# Varying a minibinder against arsenate reductase

The target is arsenate reductase from Bacteroidota.

Target sequence: MKVYGITNCNTVKKALDWFKANHVAYEFHDFKKSGISESKLAEWSKKAGYEKLMNKQGLTWKGLEPAVKESITNEKAAFNLLQEKTSIIKRPVIEDGDFLFFGFDEAVYAKHFAKG

Starting binder: GFSEIVRTLLRIFREFMENLRKGKVKDPYARFINEIQKAVREAVRKYGDREKVLREGREFVREVRDRLSEDDAEHLMILIEEVLAQ

Predicted complex (target, then binder):
Amino acid sequence: MKVYGITNCNTVKKALDWFKANHVAYEFHDFKKSGISESKLAEWSKKAGYEKLMNKQGLTWKGLEPAVKESITNEKAAFNLLQEKTSIIKRPVIEDGDFLFFGFDEAVYAKHFAKG
Amino acid sequence: GFSEIVRTLLRIFREFMENLRKGKVKDPYARFINEIQKAVREAVRKYGDREKVLREGREFVREVRDRLSEDDAEHLMILIEEVLAQ
């Protein structure tokens, strides 16, 4: 199971703490150290749509020039932006086989991971 | 007392908060981020010390953190770090 995010994010910390407390093993991918590949973004977009990848409530999105925001009208434009500014990607991203979830939700985590 | 760098960033933040309160400025978020990043870039040129500017950028974010959402404070720090990585 993989978790994508940044270590200085409280929501990511909450997720990692939950996994540790519930004995769920994970591998962490740090966006700041490793970026993100186009192929991985494409994989997530196929499951959720590229709009679901994007945090438009945060300062990084809100601080973009209007013309840049208006230019994000398709998947390719979105991926180029997300690779340049990974802080726009919703975090954490939880990937476990076919399971894909954006953010921290204890009930969702419990439903998927506490099966046994 | 705050350093010159921190005082400059705080002035930009105060202007941003005033622009939001008045509601009269076009694209106040874009303006704010452009001014912050410009000021960080200028500080690096003036002092020639990226680590000093990073430390003072962190101090600035700590000073304004309680007036921002947790997500926005994290994003602000990331935006400062982006300039310093160039």

Every structure and binding outcome here is computed rather than measured.

## 1. D27V

Which is predicted to bind more tightly, the D27V candidate or the starting design? The starting design, so we keep it. In a binder loop, valine touches target Pro66 just as Asp27 does, but binder Ile33 loses contact with target Gly63. The change may nudge the neighbouring helix.

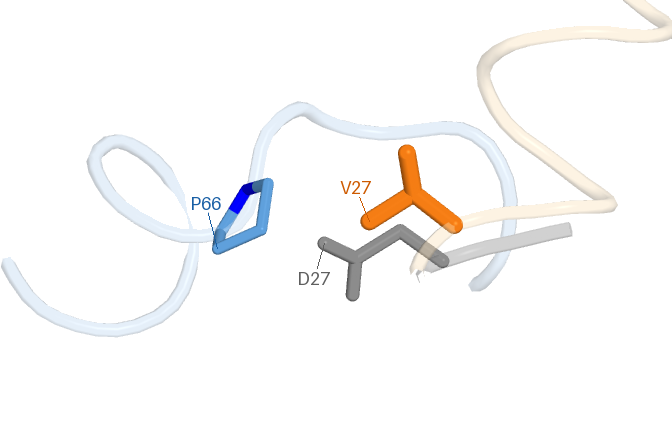
D27V beside target Pro66, with the old side chain in gray, the new one in orange and the target in blue. These views use one predicted model apiece and draw its polar contacts as dashes; the text goes by what most predictions agree on, which may be fewer bonds.

## 2. H75R and L79Y

How does predicted binding shift with H75R and L79Y together? Sharply downward. On binder helix 4, His75 and Leu79 both rest against target Leu59 and Thr60, and His75 hydrogen-bonds to Thr60. The candidate has no reliable bound structure. Larger side chains may crowd this patch, but we cannot blame either alone.

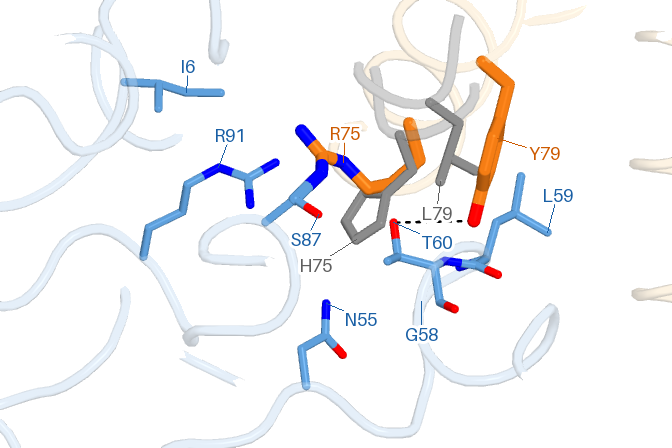
H75R and L79Y with target residues including Gly58, Leu59 and Thr60.

## 3. Y29A

Does Y29A impair binding? Yes, severely, by prediction. Tyr29, on binder helix 2, lies against target Leu59 and Lys62. With alanine, the binder cannot be placed with confidence, which suggests that a methyl group is no substitute for the ring's broad surface.

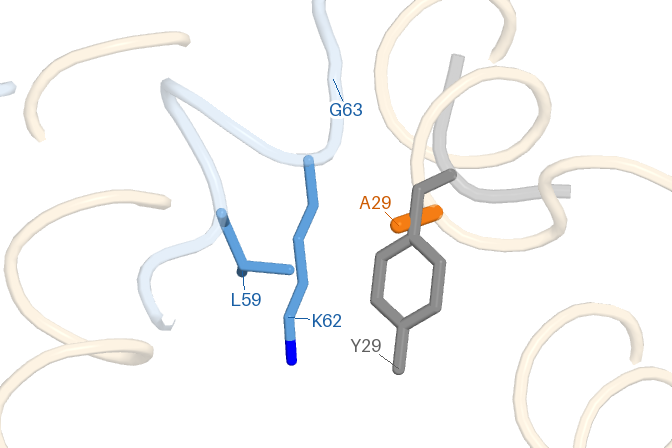
Y29A with target Leu59, Lys62 and Gly63.

## 4. Y29D and D66G

Should we expect Y29D with D66G to raise or lower affinity? To lower it greatly, leaving the binding arrangement uncertain. Binder Asp66, in a loop, has no steady partner on the target. Losing the Tyr29 ring is therefore the likelier cause, although glycine could also loosen that loop.

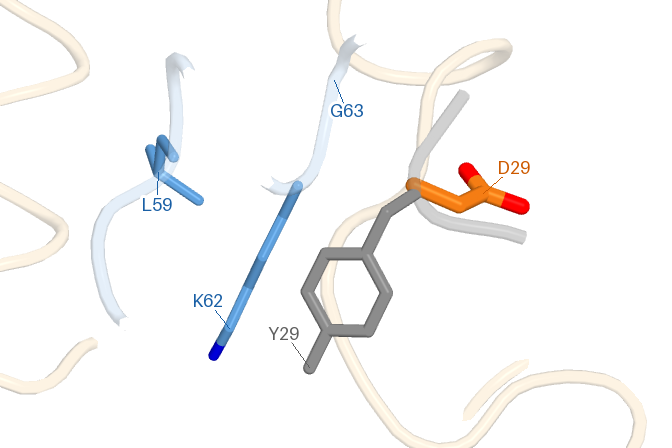
Y29D with target Leu59, Lys62 and Gly63.

## 5. D27M

Set D27M beside the best design so far, still the starting one: which is modelled to hold on better? The starting design does. Binder Asp27 touches target Pro66, while methionine yields no trustworthy complex. Two hydrophobic replacements have now lost ground, so perhaps this loop prefers a small polar residue.

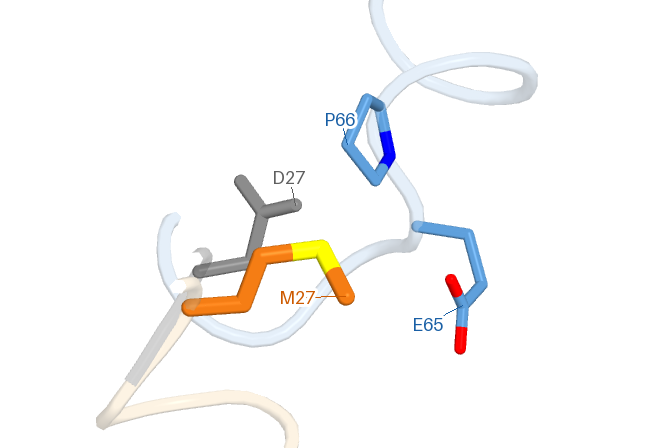
D27M with target Glu65 and Pro66.

## 6. E82W

What does E82W do to computed binding? It weakens it greatly. Glu82, on binder helix 4, forms a salt bridge with target Lys85. Tryptophan removes the charge and adds bulk, and either could explain why no dependable placement emerges.

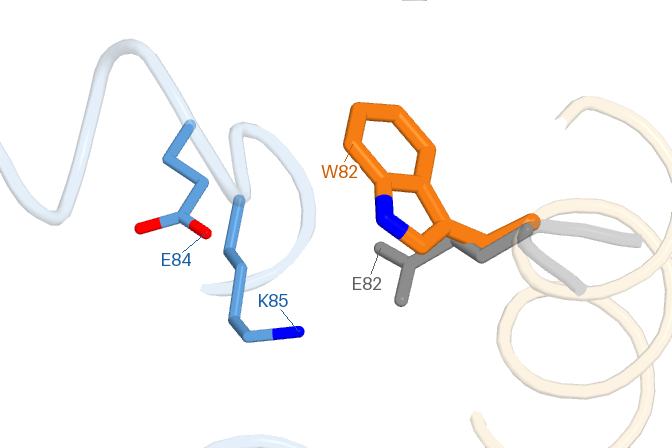
E82W laid onto the earlier design's pose, with target Glu84 and Lys85.

## 7. I33Y and E74D

Is binding impaired by I33Y with E74D? No, it is predicted to improve, and we carry both forward. On binder helix 2, Tyr33 keeps isoleucine's contact with target Gly63 but not Leu59. On helix 4, the shorter Asp74 still touches target Cys9 and hydrogen-bonds to the Asn10 backbone, but gives up the salt bridge to Arg91.

Elsewhere, binder Ile78 gains target Ile6, binder Glu82 switches from target Lys85 to Lys32, and binder Asp72 and Leu79 stop packing against target Leu59. The interface may be settling differently, and neither change can take sole credit.

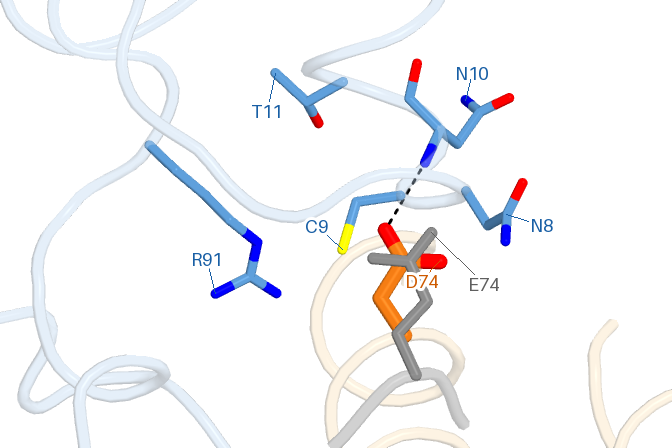
E74D with target residues including Cys9, Asn10 and Arg91.

## 8. I78M

Is I78M expected to enhance or reduce affinity? To reduce it greatly, so isoleucine stays. At this helix 4 position, both side chains touch target Ile6 and Ser87, while the salt bridge to target Lys32 passes from binder Glu82 to Glu81. These contacts do not explain so large a loss.

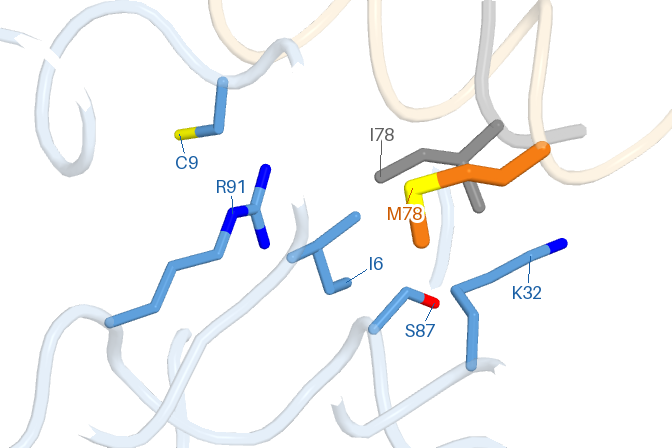
I78M with target residues including Ile6, Lys32 and Ser87.

## 9. N34R

Which has the tighter predicted grip, the N34R candidate or the best design so far? The candidate, so we adopt it. Asn34, on binder helix 2, hydrogen-bonds to target Glu65, and arginine turns this into a salt bridge. Pairing opposite charges plausibly supplies the gain.

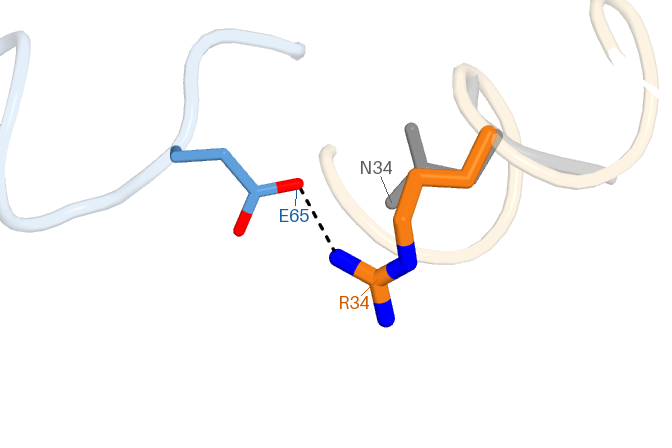
N34R with target Glu65.

## 10. D71P

Which way, if any, does D71P move modelled binding? Far downward. Asp71, on binder helix 4, hydrogen-bonds to target Asn55 and forms a salt bridge with target Arg91. Proline can do neither and also constrains the backbone, which may be why the candidate finds no convincing fit.

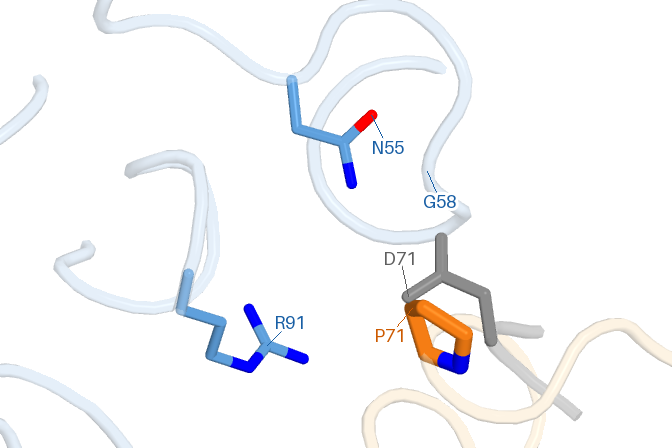
D71P with target Asn55, Gly58 and Arg91.

## 11. F32Y

Does predicted binding suffer with F32Y? Yes, badly. Phe32, on binder helix 2, sits against target Leu59, whereas tyrosine keeps no consistent contact with the target. The added hydroxyl may be hard to accommodate in close, nonpolar surroundings.

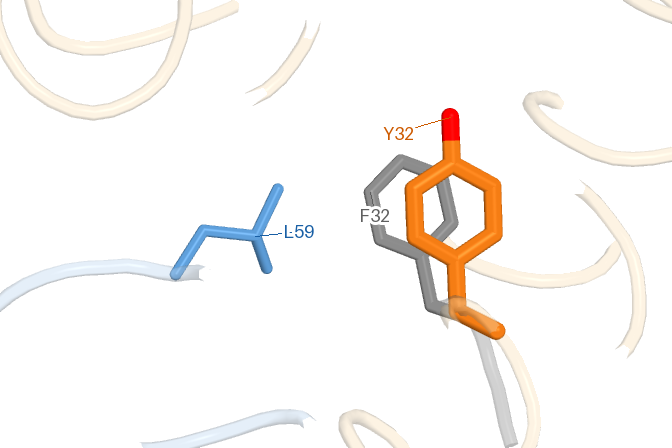
F32Y with target Leu59.

## 12. E70T and D72H

Would you expect E70T with D72H to strengthen or weaken binding? The prediction is much weaker binding. On binder helix 4, Glu70 touches target Asn10 and pairs with target Lys14, while threonine only grazes Asn10. Binder Asp72 hydrogen-bonds to the target backbone at Leu59; histidine bonds at Gln57 instead and leans on Gly58 and Leu59.

Binder His75 also trades its hydrogen bond to target Asn55 for ones to Arg91 and the Leu59 backbone. New contacts need not repay those lost, though we cannot separate the two changes here.

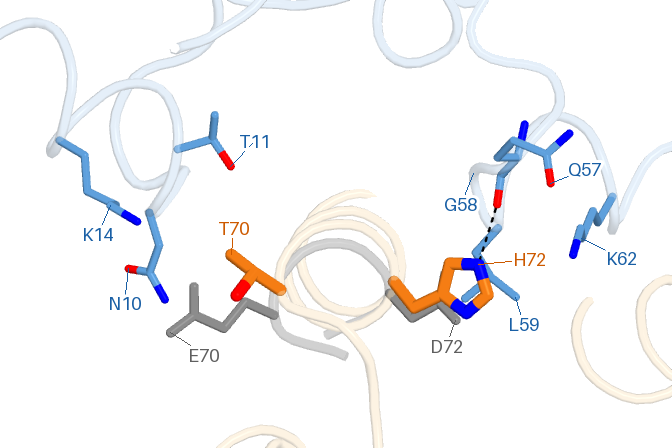
E70T and D72H with target residues including Asn10, Lys14, Gln57 and Leu59.

## 13. D27V

With I33Y, E74D and N34R in place, which is computed to bind better, the D27V candidate or the best design so far? The best design so far. Valine again preserves the contact with target Pro66, but binder Phe32 and Leu76 lose target Leu59, and binder Glu82 loses target Lys32. As before, the cost seems to arise away from the changed residue.

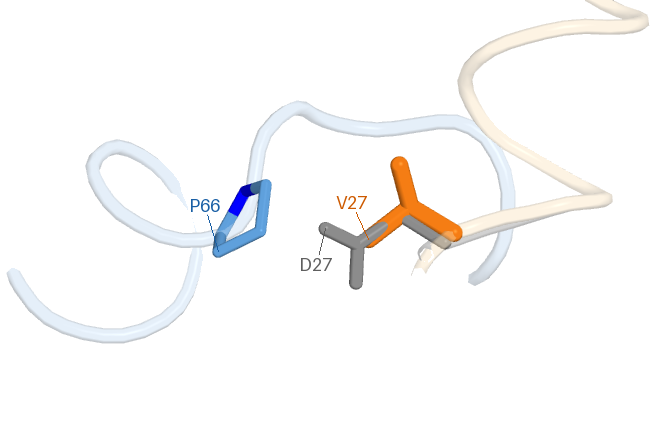
D27V with target Pro66.

## 14. H75L

How does predicted binding respond to H75L? It rises greatly, and we keep the change. Binder His75 hydrogen-bonds to target Asn55 and Thr60 and touches Gly58 and Leu59. Leucine gives up those bonds, keeps the packing and also reaches target Ser87 and Arg91, although binder Tyr29 loses target Leu59.

Burying a polar group means stripping away its water, and histidine's hydrogen bonds may not repay that cost. A preference for nonpolar packing would also fit the poor showing of the candidate with arginine here.

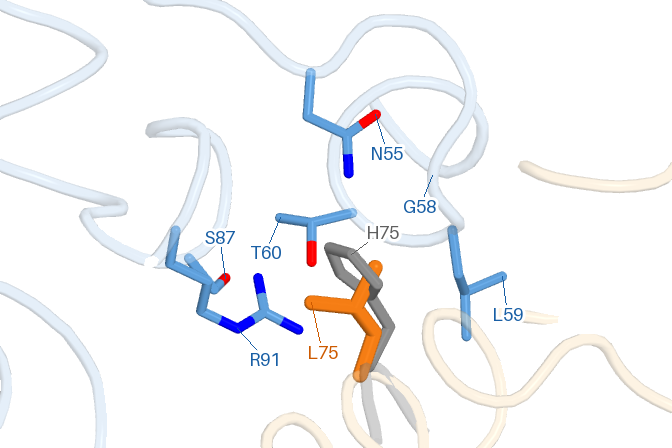
H75L with target Asn55, Gly58, Leu59, Thr60, Ser87 and Arg91.

## 15. Y29W and D72A

Do Y29W and D72A together harm binding? Yes, heavily in the prediction, and the bound geometry becomes doubtful. Binder Tyr29 rests on target Lys62, while binder Asp72 touches target Leu59 and hydrogen-bonds to its backbone. Alanine's side chain cannot form that bond and tryptophan may be too large, so either could be responsible.

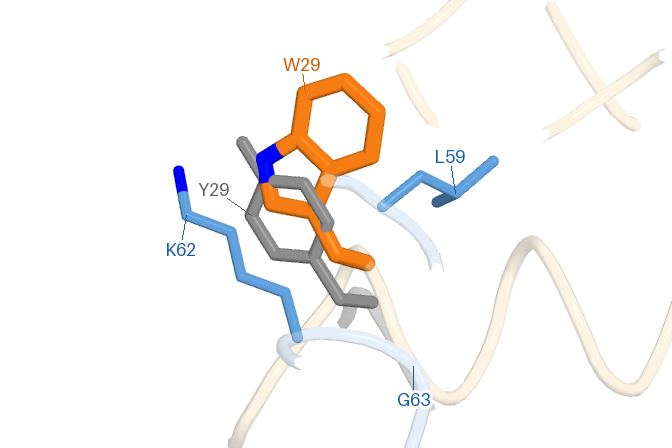
Y29W laid onto the earlier design's pose, with target Leu59, Lys62 and Gly63.

## 16. Y33V

Is Y33V expected to add affinity or take it away? Neither, to any clear degree, so tyrosine stays. Binder Tyr33 touches target Gly63, and valine touches both Gly63 and Leu59. The aromatic ring appears dispensable in this setting.

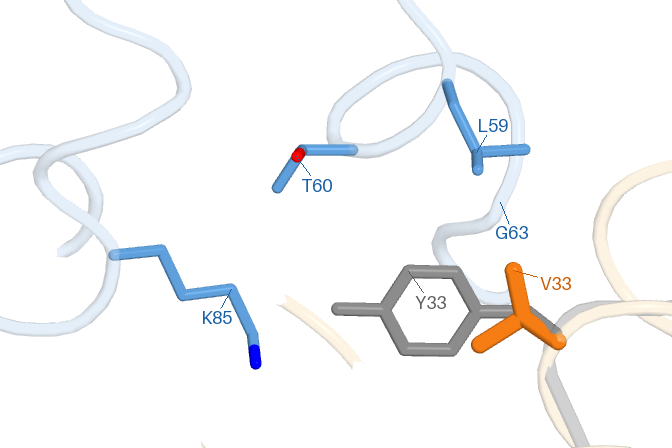
Y33V with target Leu59, Thr60, Gly63 and Lys85.

## 17. E70P

Compare E70P with the best design so far: which is predicted to bind more tightly? They look about equal, so glutamate stays. Proline exchanges the salt bridge to target Lys14 for contact with target Asn10, and binder Leu75 loses target Arg91. The bridge seems optional, and proline may be tolerated because it sits near the start of helix 4.

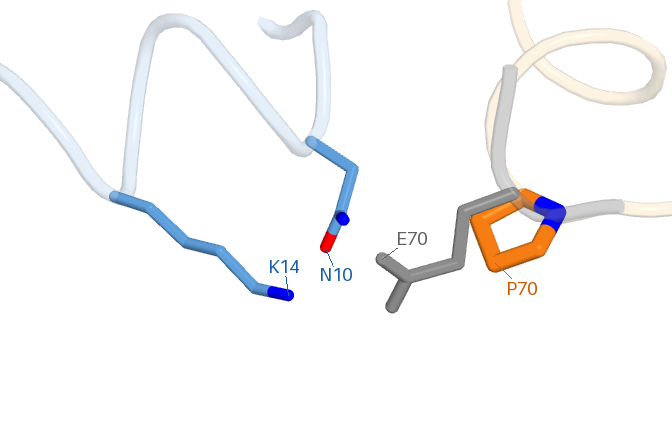
E70P with target Asn10 and Lys14.

## What this target wants

The best design overall carries I33Y, N34R, E74D and H75L, and is predicted to bind far better than the starting design.

Final binder: GFSEIVRTLLRIFREFMENLRKGKVKDPYARFYREIQKAVREAVRKYGDREKVLREGREFVREVRDRLSEDDADLLMILIEEVLAQ

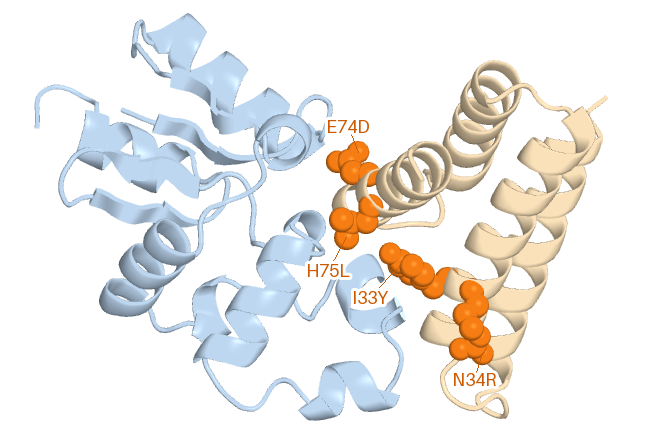
The final complex, with the target in pale blue, the binder in pale orange and the side chains that differ from the start as orange spheres.

The predictions favor a nonpolar centre around target Leu59, supplied by binder Phe32, Leu75 and Leu76, with binder Ile78 against target Ile6 and Ser87. They also favor keeping binder Tyr29 against target Lys62 and binder Asp27 beside target Pro66.

Around that centre, they favor matched polar partners: binder Arg34 for target Glu65, binder Asp71 for target Asn55 and Arg91, and binder Asp72 and Asp74 for the target backbone at Leu59 and Asn10, respectively. Those last two positions are varied only in paired changes, so their preferences are less certain. There is some freedom at binder position 33, which accepts valine, and at 70, which accepts proline.

The predictions argue against valine or methionine at binder position 27, removing the ring at 29, a hydroxyl at 32, proline at 71, methionine at 78 and tryptophan at 82.